Student: The target is a DUF4185 domain-containing protein from Gemmatimonadota, or possibly one domain of it.

Target sequence: MEGFPPEHCRVAACVVGGDEAYVVLDTGPVGYPYLYGSVVSRGPRGWEAGTSGNGGGGWTLTDWEHDLGTAYIYDEAPAGADRIRAVYAEDVKEVAVSGAVYLVAWWRVPSGEMGPEVLAFRVGGTWKPAI

Starting minibinder: MIKLSVPPSDRGKELLEKYEDEIEEAAEEAAEEAEDPNYTLELNKVIDLADGEDEDDPDSVADPLRFVLTIDGEPEPLNFFFNKDGKLLN

Predicted complex (target, then binder):
């Protein structure tokens, strides 16, 4: 298993919340996704990468002074999914799924006892539970 | 035994009463797999997902009952999903 040099990385999903963003990269060969996620923040020279990892969901500290961070969840989307509902700390978000990877983020939230969770995907106009 | 941390809506109460056996059975199966008979199950929130969406599709999720199941001090979600007519979709 190797790192992901720049010429082998593709942006699979990206969401922006003000001066913060979360980016999911696919470093795998065609047909075999290998996903990495990274918090990105706006610095003096533009967007700068922060903490990254290959876990599909969690919470990453971004504001040490206030103990706030980014909650995130991403993975390969079910075939045909065009929307997702996910929850973190009782905050439900419904967002579009525009490709093979879904990504939902919550900005400037405290760490919780449970991570983010997918509740449902919309496939063919029907909301399917994420069992 | 289901502990309520928030009061359910009238609909949430109806679904909880109608499906109490299924909900408790799922919690017991998880506890048996973990070998901990002293689980706790707490209703976290009834989340209204579907105001104005395609609620007439009998296969489409309209409501969840979202529980926190604690086994050996570790919380995890346990969710049940229902269509607009209150049919369990799990």

Every binding effect and structure discussed here is a computational prediction, not a measurement.

The binder's Pro77, on its third strand, rests against the target's Glu117. How does Pro77Phe change affinity for the target?

Tutor: It probably lowers it a great deal. No reliable binding pose emerges, so the contacts offer no explanation. The starting design remains the running best.

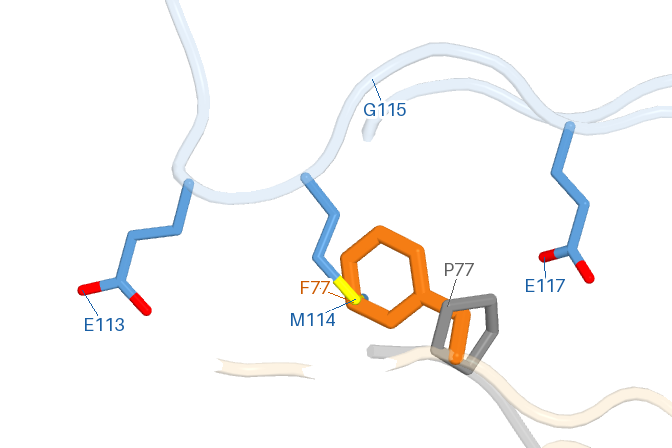
Pro77Phe, laid onto the earlier pose near the target's Met114 and Glu117, with the old side chain gray, the new one orange and target residues blue. Dashes in these pictures mark polar contacts in a single prediction; some don't hold up in repeat predictions, and the text doesn't count them.

Student: The next mutant pairs Pro77Phe with Asp10Glu, at a helix position with no steady target contact. Does it bind more or less avidly?

Tutor: Far less avidly, the prediction suggests. Again the binder finds no convincing placement, so lengthening that acid does not rescue Phe77.

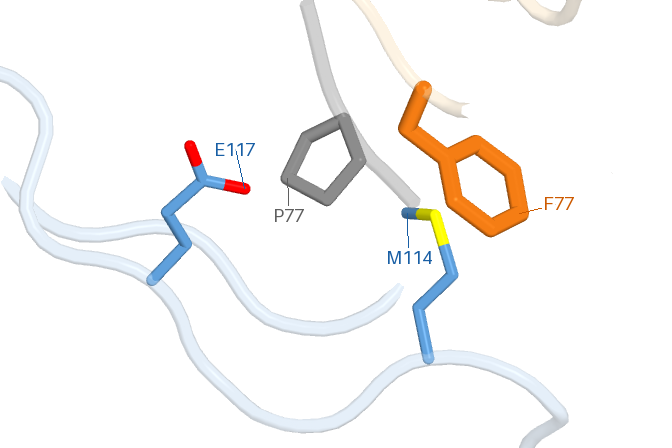
Pro77Phe with the target's Met114 and Glu117.

Student: Now Pro77Phe comes with Asp63Thr, on the second strand, where Asp63 has no lasting hold on the target. Which direction does affinity move?

Tutor: Upward, in the prediction, and this becomes the running best. Phe77 lies against the target's Met114 and Glu117. The binder's Lys45 and Asp51 gain salt bridges to Glu90 and Arg85, and its Ile47 shifts from Val92 to Leu119, though some packing on Trp127 and Met114 is lost elsewhere.

Thr63 makes no steady contact, yet Phe77 fares poorly without it. Threonine favors strands more than aspartate does, so it may steady the sheet that presents the ring.

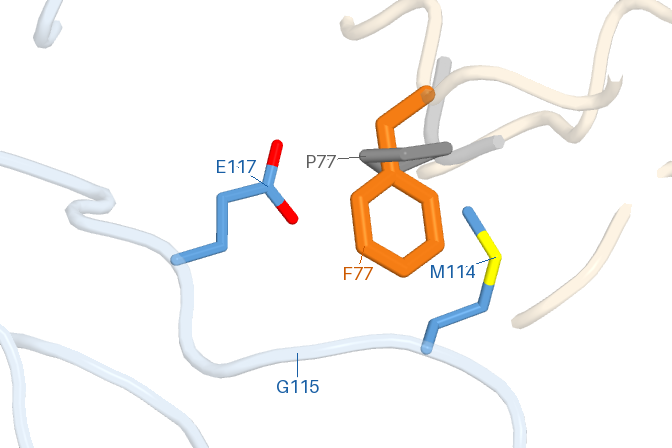
Pro77Phe beside the target's Met114, Gly115 and Glu117.

Student: The binder's Leu43, on the first strand, has no steady target contact, while Leu49, in a loop, packs against the target's Arg85. How do Leu43Lys and Leu49Asp change affinity?

Tutor: They probably reduce it sharply, and no dependable pose remains. An aspartate might seem a good partner for arginine, but leucine can cover the nonpolar stem of that side chain. Losing this cover could be the cost, or Lys43 could disturb the fold.

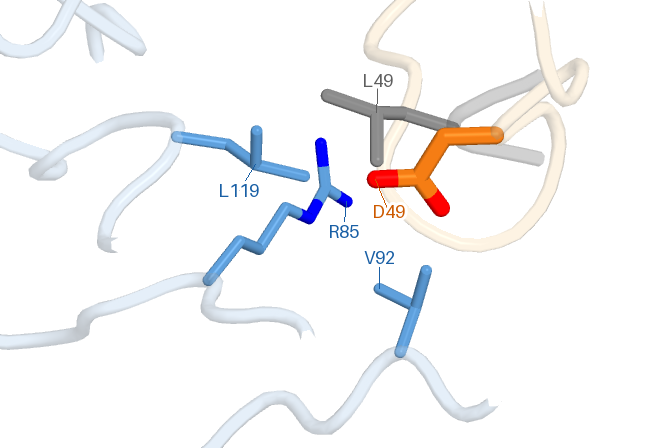
Leu49Asp, laid onto the earlier pose near the target's Arg85, Val92 and Leu119.

Student: In the binder's loop, Asp59 grazes the target's Thr126 and Trp127, while Ser60 packs on Trp127 and hydrogen-bonds to its backbone. After Asp59Thr and Ser60Tyr, is binding more or less avid?

Tutor: Much less avid, by prediction, with no trustworthy pose. Serine is small enough to bond to a backbone at close range, and tyrosine may not fit there, although Thr59 could share the blame.

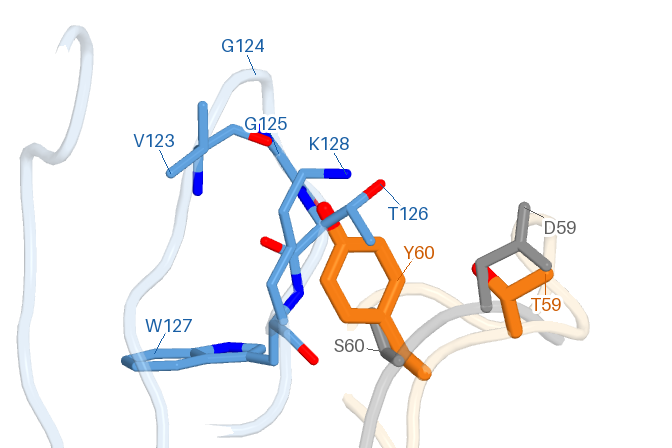
Ser60Tyr and Asp59Thr, laid onto the earlier pose near the target's Thr126, Trp127 and Lys128.

Student: The binder's Glu55 forms a salt bridge with the target's Arg85 and a hydrogen bond with Trp127, and its Pro64 just brushes Leu119. Which way does affinity move with Glu55Asp and Pro64Val?

Tutor: The modelled affinity rises, and both mutations enter the running best. Neither new residue holds a steady contact, and the binder also loses Asp51's bridge to Arg85 and Val61's packing on Ala120, so contacts do not explain the gain. Valine may suit the second strand better than proline, but the two mutations are not tested separately.

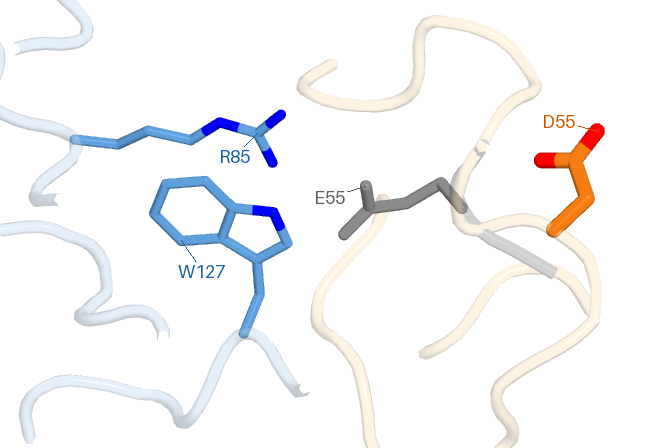
Glu55Asp with the target's Arg85 and Trp127.

Student: The binder's Leu49 now packs on the target's Arg85 and Leu119, and its backbone hydrogen-bonds to Arg85. Phe77 still lies on Met114 and Glu117. What do Leu49Ala and Phe77Tyr do to affinity?

Tutor: They probably lower it greatly. Tyr77 keeps the same partners, but Ala49 hardly reaches Arg85. The binder's Arg66 also loses its salt bridge to Glu117, while Val61 gains packing on Trp127. The shortened side chain at 49 is the likelier cause, though tyrosine is not cleared.

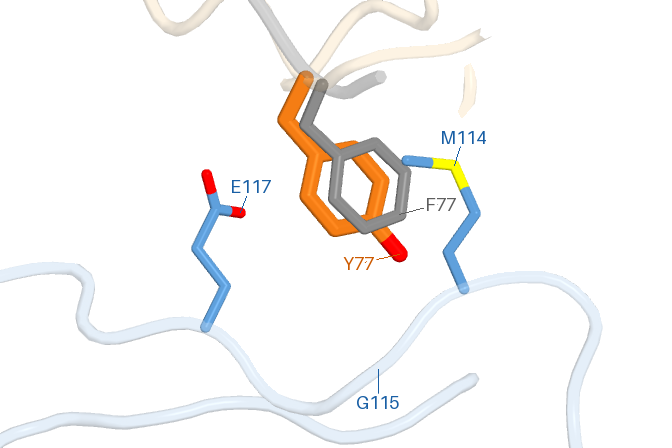
Phe77Tyr beside the target's Met114, Gly115 and Glu117.

Student: After Leu49Ile alone, at that same spot against Arg85 and Leu119, does the binder bind more or less avidly?

Tutor: Less avidly, the prediction says, so leucine stays. Isoleucine keeps the backbone hydrogen bond and both packing partners, leaving no lost contact to blame. Its branch near the backbone may fit this loop less comfortably.

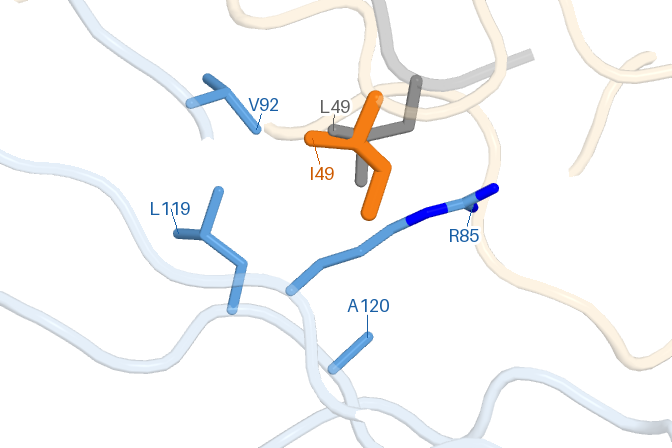
Leu49Ile among the target's Arg85, Val92, Leu119 and Ala120.

Student: The binder's Arg66, on the second strand, has a salt bridge to the target's Glu117 and a hydrogen bond to the backbone of Ala89. Where does affinity go with Arg66Met?

Tutor: Upward, as computed, making this the running best. Met66 packs against Val87, Glu117 and Leu119. Elsewhere the binder's Ile47 picks up Val92, Val68 picks up Met114 and Phe81 picks up Ala130, while Lys45 lets go of Glu90.

This patch of the target is largely nonpolar, so a flexible hydrophobic side chain plausibly suits it better than a charge that must shed water, even one with a salt bridge.

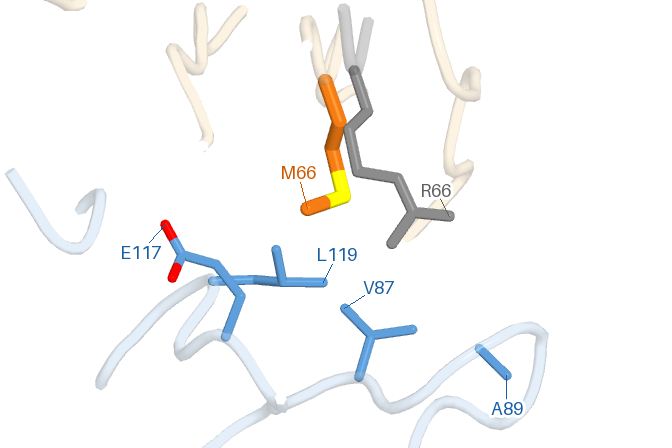
Arg66Met among the target's Val87, Ala89, Glu117 and Leu119.

Student: How is affinity affected by Leu49Ser and Phe77Gln, which replace the binder residues lying on Arg85 and Leu119 and on Met114 and Glu117?

Tutor: It probably falls steeply, and the complex has no credible pose. Both positions trade hydrophobic surface for polar groups, and either trade could be responsible.

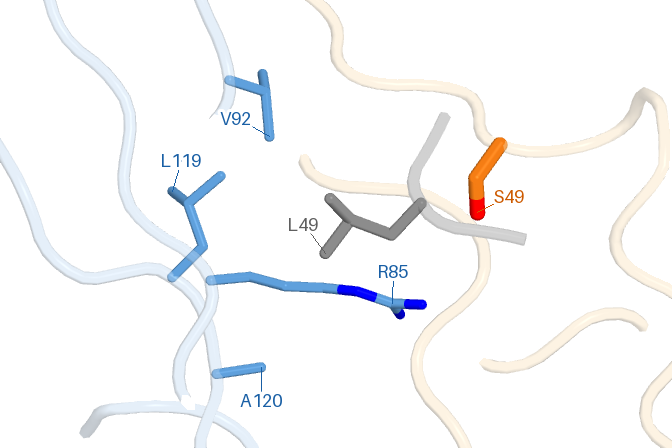
Leu49Ser, laid onto the earlier pose near the target's Arg85, Val92 and Leu119.

Student: Next come Phe77Asp, again at the Met114 and Glu117 contact, and Asn90Val, where the binder's last residue skims the target's Ile131. Is binding more or less avid?

Tutor: Far less avid, it seems from the prediction. Asp77 puts a negative charge near Glu117, and Val90 only grazes Pro129 and Ile131. The binder's Pro75 loses Met114, and its Phe81 loses Ile131. Repulsion and lost packing at 77 are plausible causes, though Val90 may contribute.

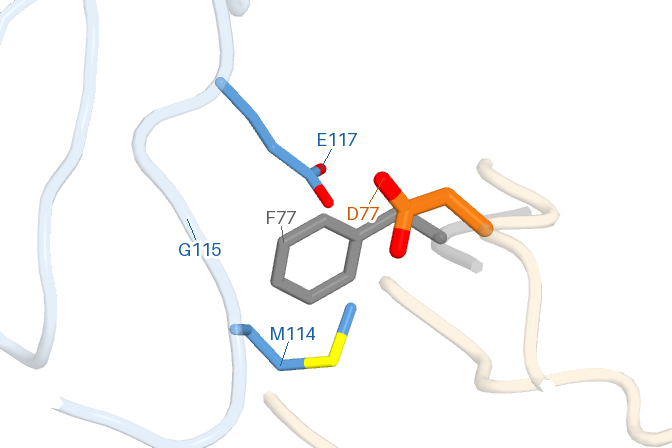
Phe77Asp beside the target's Met114, Gly115 and Glu117.

Student: The binder's Leu89, in its tail, touches the target's Pro129 and Ile131 only lightly. Which direction does affinity take with Leu89Gly?

Tutor: Sharply downward, according to the prediction. Gly89 has no steady contact, and the binder's Phe81 loses its packing on Ala130. That is a large cost for so light a contact, so leucine may also support Phe81 or the fold around it.

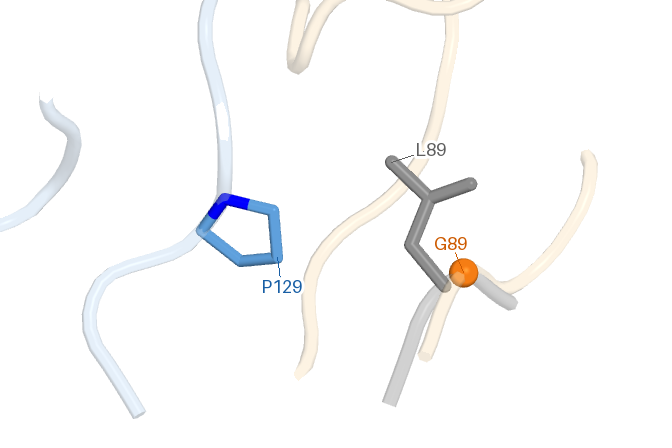
Leu89Gly near the target's Pro129.

Student: The binder's Glu53, in a loop, brushes the target's Arg85, Arg122 and Trp127, and Asn79, on the third strand, hydrogen-bonds to Glu117. How do Glu53Thr and Asn79Tyr change affinity?

Tutor: They probably weaken it severely, leaving no reliable pose. Tyrosine may be too bulky to reproduce asparagine's hydrogen bond, but removing an acid near the target's arginines could matter too.

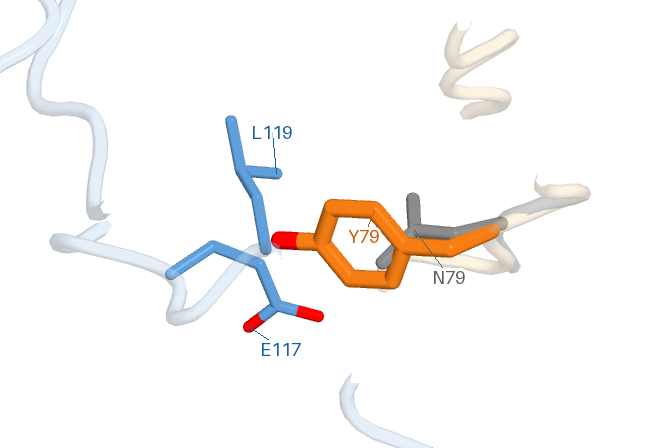
Asn79Tyr, laid onto the earlier pose near the target's Glu117 and Leu119.

Student: With Ser60 bonded to the target's Trp127 backbone and Phe77 on Met114 and Glu117, do Ser60Met and Phe77Leu make binding more or less avid?

Tutor: Much less avid, in the prediction, and the binder has no convincing placement. Methionine lacks serine's hydroxyl and, like the earlier tyrosine, needs more room. Leucine also offers less surface than phenylalanine, so the cause stays uncertain.

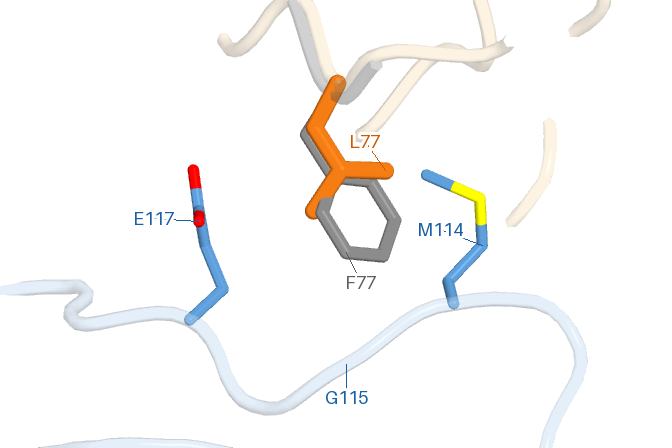
Phe77Leu, laid onto the earlier pose near the target's Met114, Gly115 and Glu117.

Student: Along the third strand from Phe77 and its Met114 and Glu117 contacts, the binder's Phe81 covers the target's Leu119, Pro129, Ala130 and Ile131. Which way does affinity move with Phe77Ile and Phe81Ile?

Tutor: A long way down, as modelled, with no dependable pose. Isoleucine is hydrophobic but may not span the same surface as a flat ring. The result does not say which ring matters more.

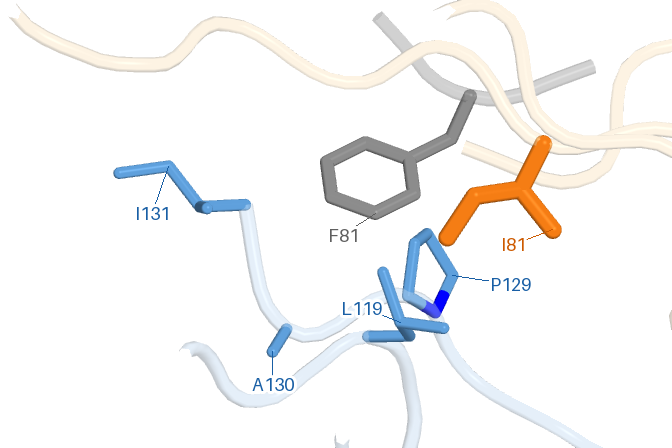
Phe81Ile, laid onto the earlier pose near the target's Leu119, Pro129, Ala130 and Ile131.

Student: The binder's Asp57, in a loop, hydrogen-bonds to the target's Thr126, and Phe77 remains against Met114 and Glu117. How do Asp57Tyr and Phe77Arg change affinity?

Tutor: They probably lower it. Tyr57 packs on Gly125 and Thr126 without the hydrogen bond, and Arg77 keeps both partners while adding a salt bridge to Glu117. The binder's Val61 gains Ala120, but Val68 and Pro75 leave Met114 and Phe81 leaves Ala130. The new contacts apparently do not repay these losses.

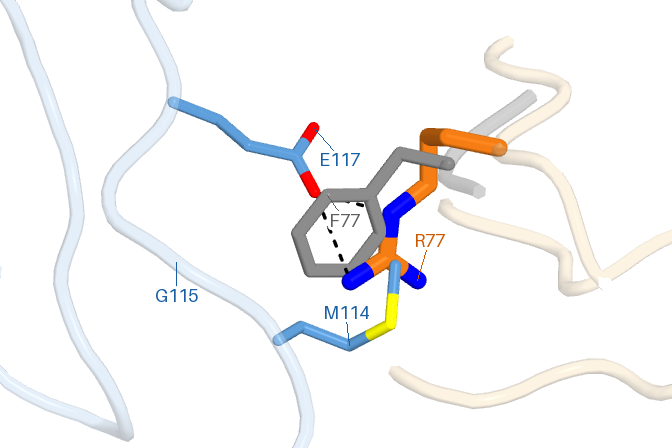
Phe77Arg beside the target's Met114, Gly115 and Glu117.

Student: Which design is best overall?

Tutor: The one carrying Glu55Asp, Asp63Thr, Pro64Val, Arg66Met and Pro77Phe. It is predicted to bind far better than the start, with a confidently modelled interface.

Final sequence: MIKLSVPPSDRGKELLEKYEDEIEEAAEEAAEEAEDPNYTLELNKVIDLADGEDDDDPDSVATVLMFVLTIDGEPEFLNFFFNKDGKLLN

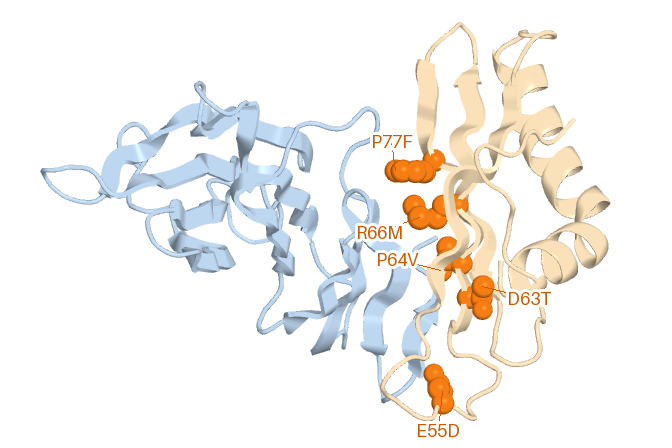
The final complex, with the target pale blue, the binder pale orange and side chains that differ from the start as orange spheres.

Student: What does this target want from a binder?

Tutor: The predictions favor broad hydrophobic packing. The binder's Ile47 and Met66 cover the target's Val87 and Leu119, and Leu49 lies on Arg85 and Leu119, where even isoleucine does worse. Val68, Pro75 and Phe77 gather on Met114, with Phe77 succeeding only once Thr63 is present. Phe81 spreads over Leu119 and Pro129 to Ile131, perhaps supported by Leu89.

Small polar side chains supply hydrogen bonds: the binder's Asp57 to Thr126, Ser60 to the Trp127 backbone and Asn79 to Glu117. Val61 also pairs its backbone with that of Trp127.

The predictions argue against arginine at 66 and glycine at 89. Less certainly, since these mutations come in pairs, they discourage small or polar residues at 49, bulk at 60 or 79, an acid at 77 and losing the ring at 77 or 81. Here an extra salt bridge seems a poor trade for close packing.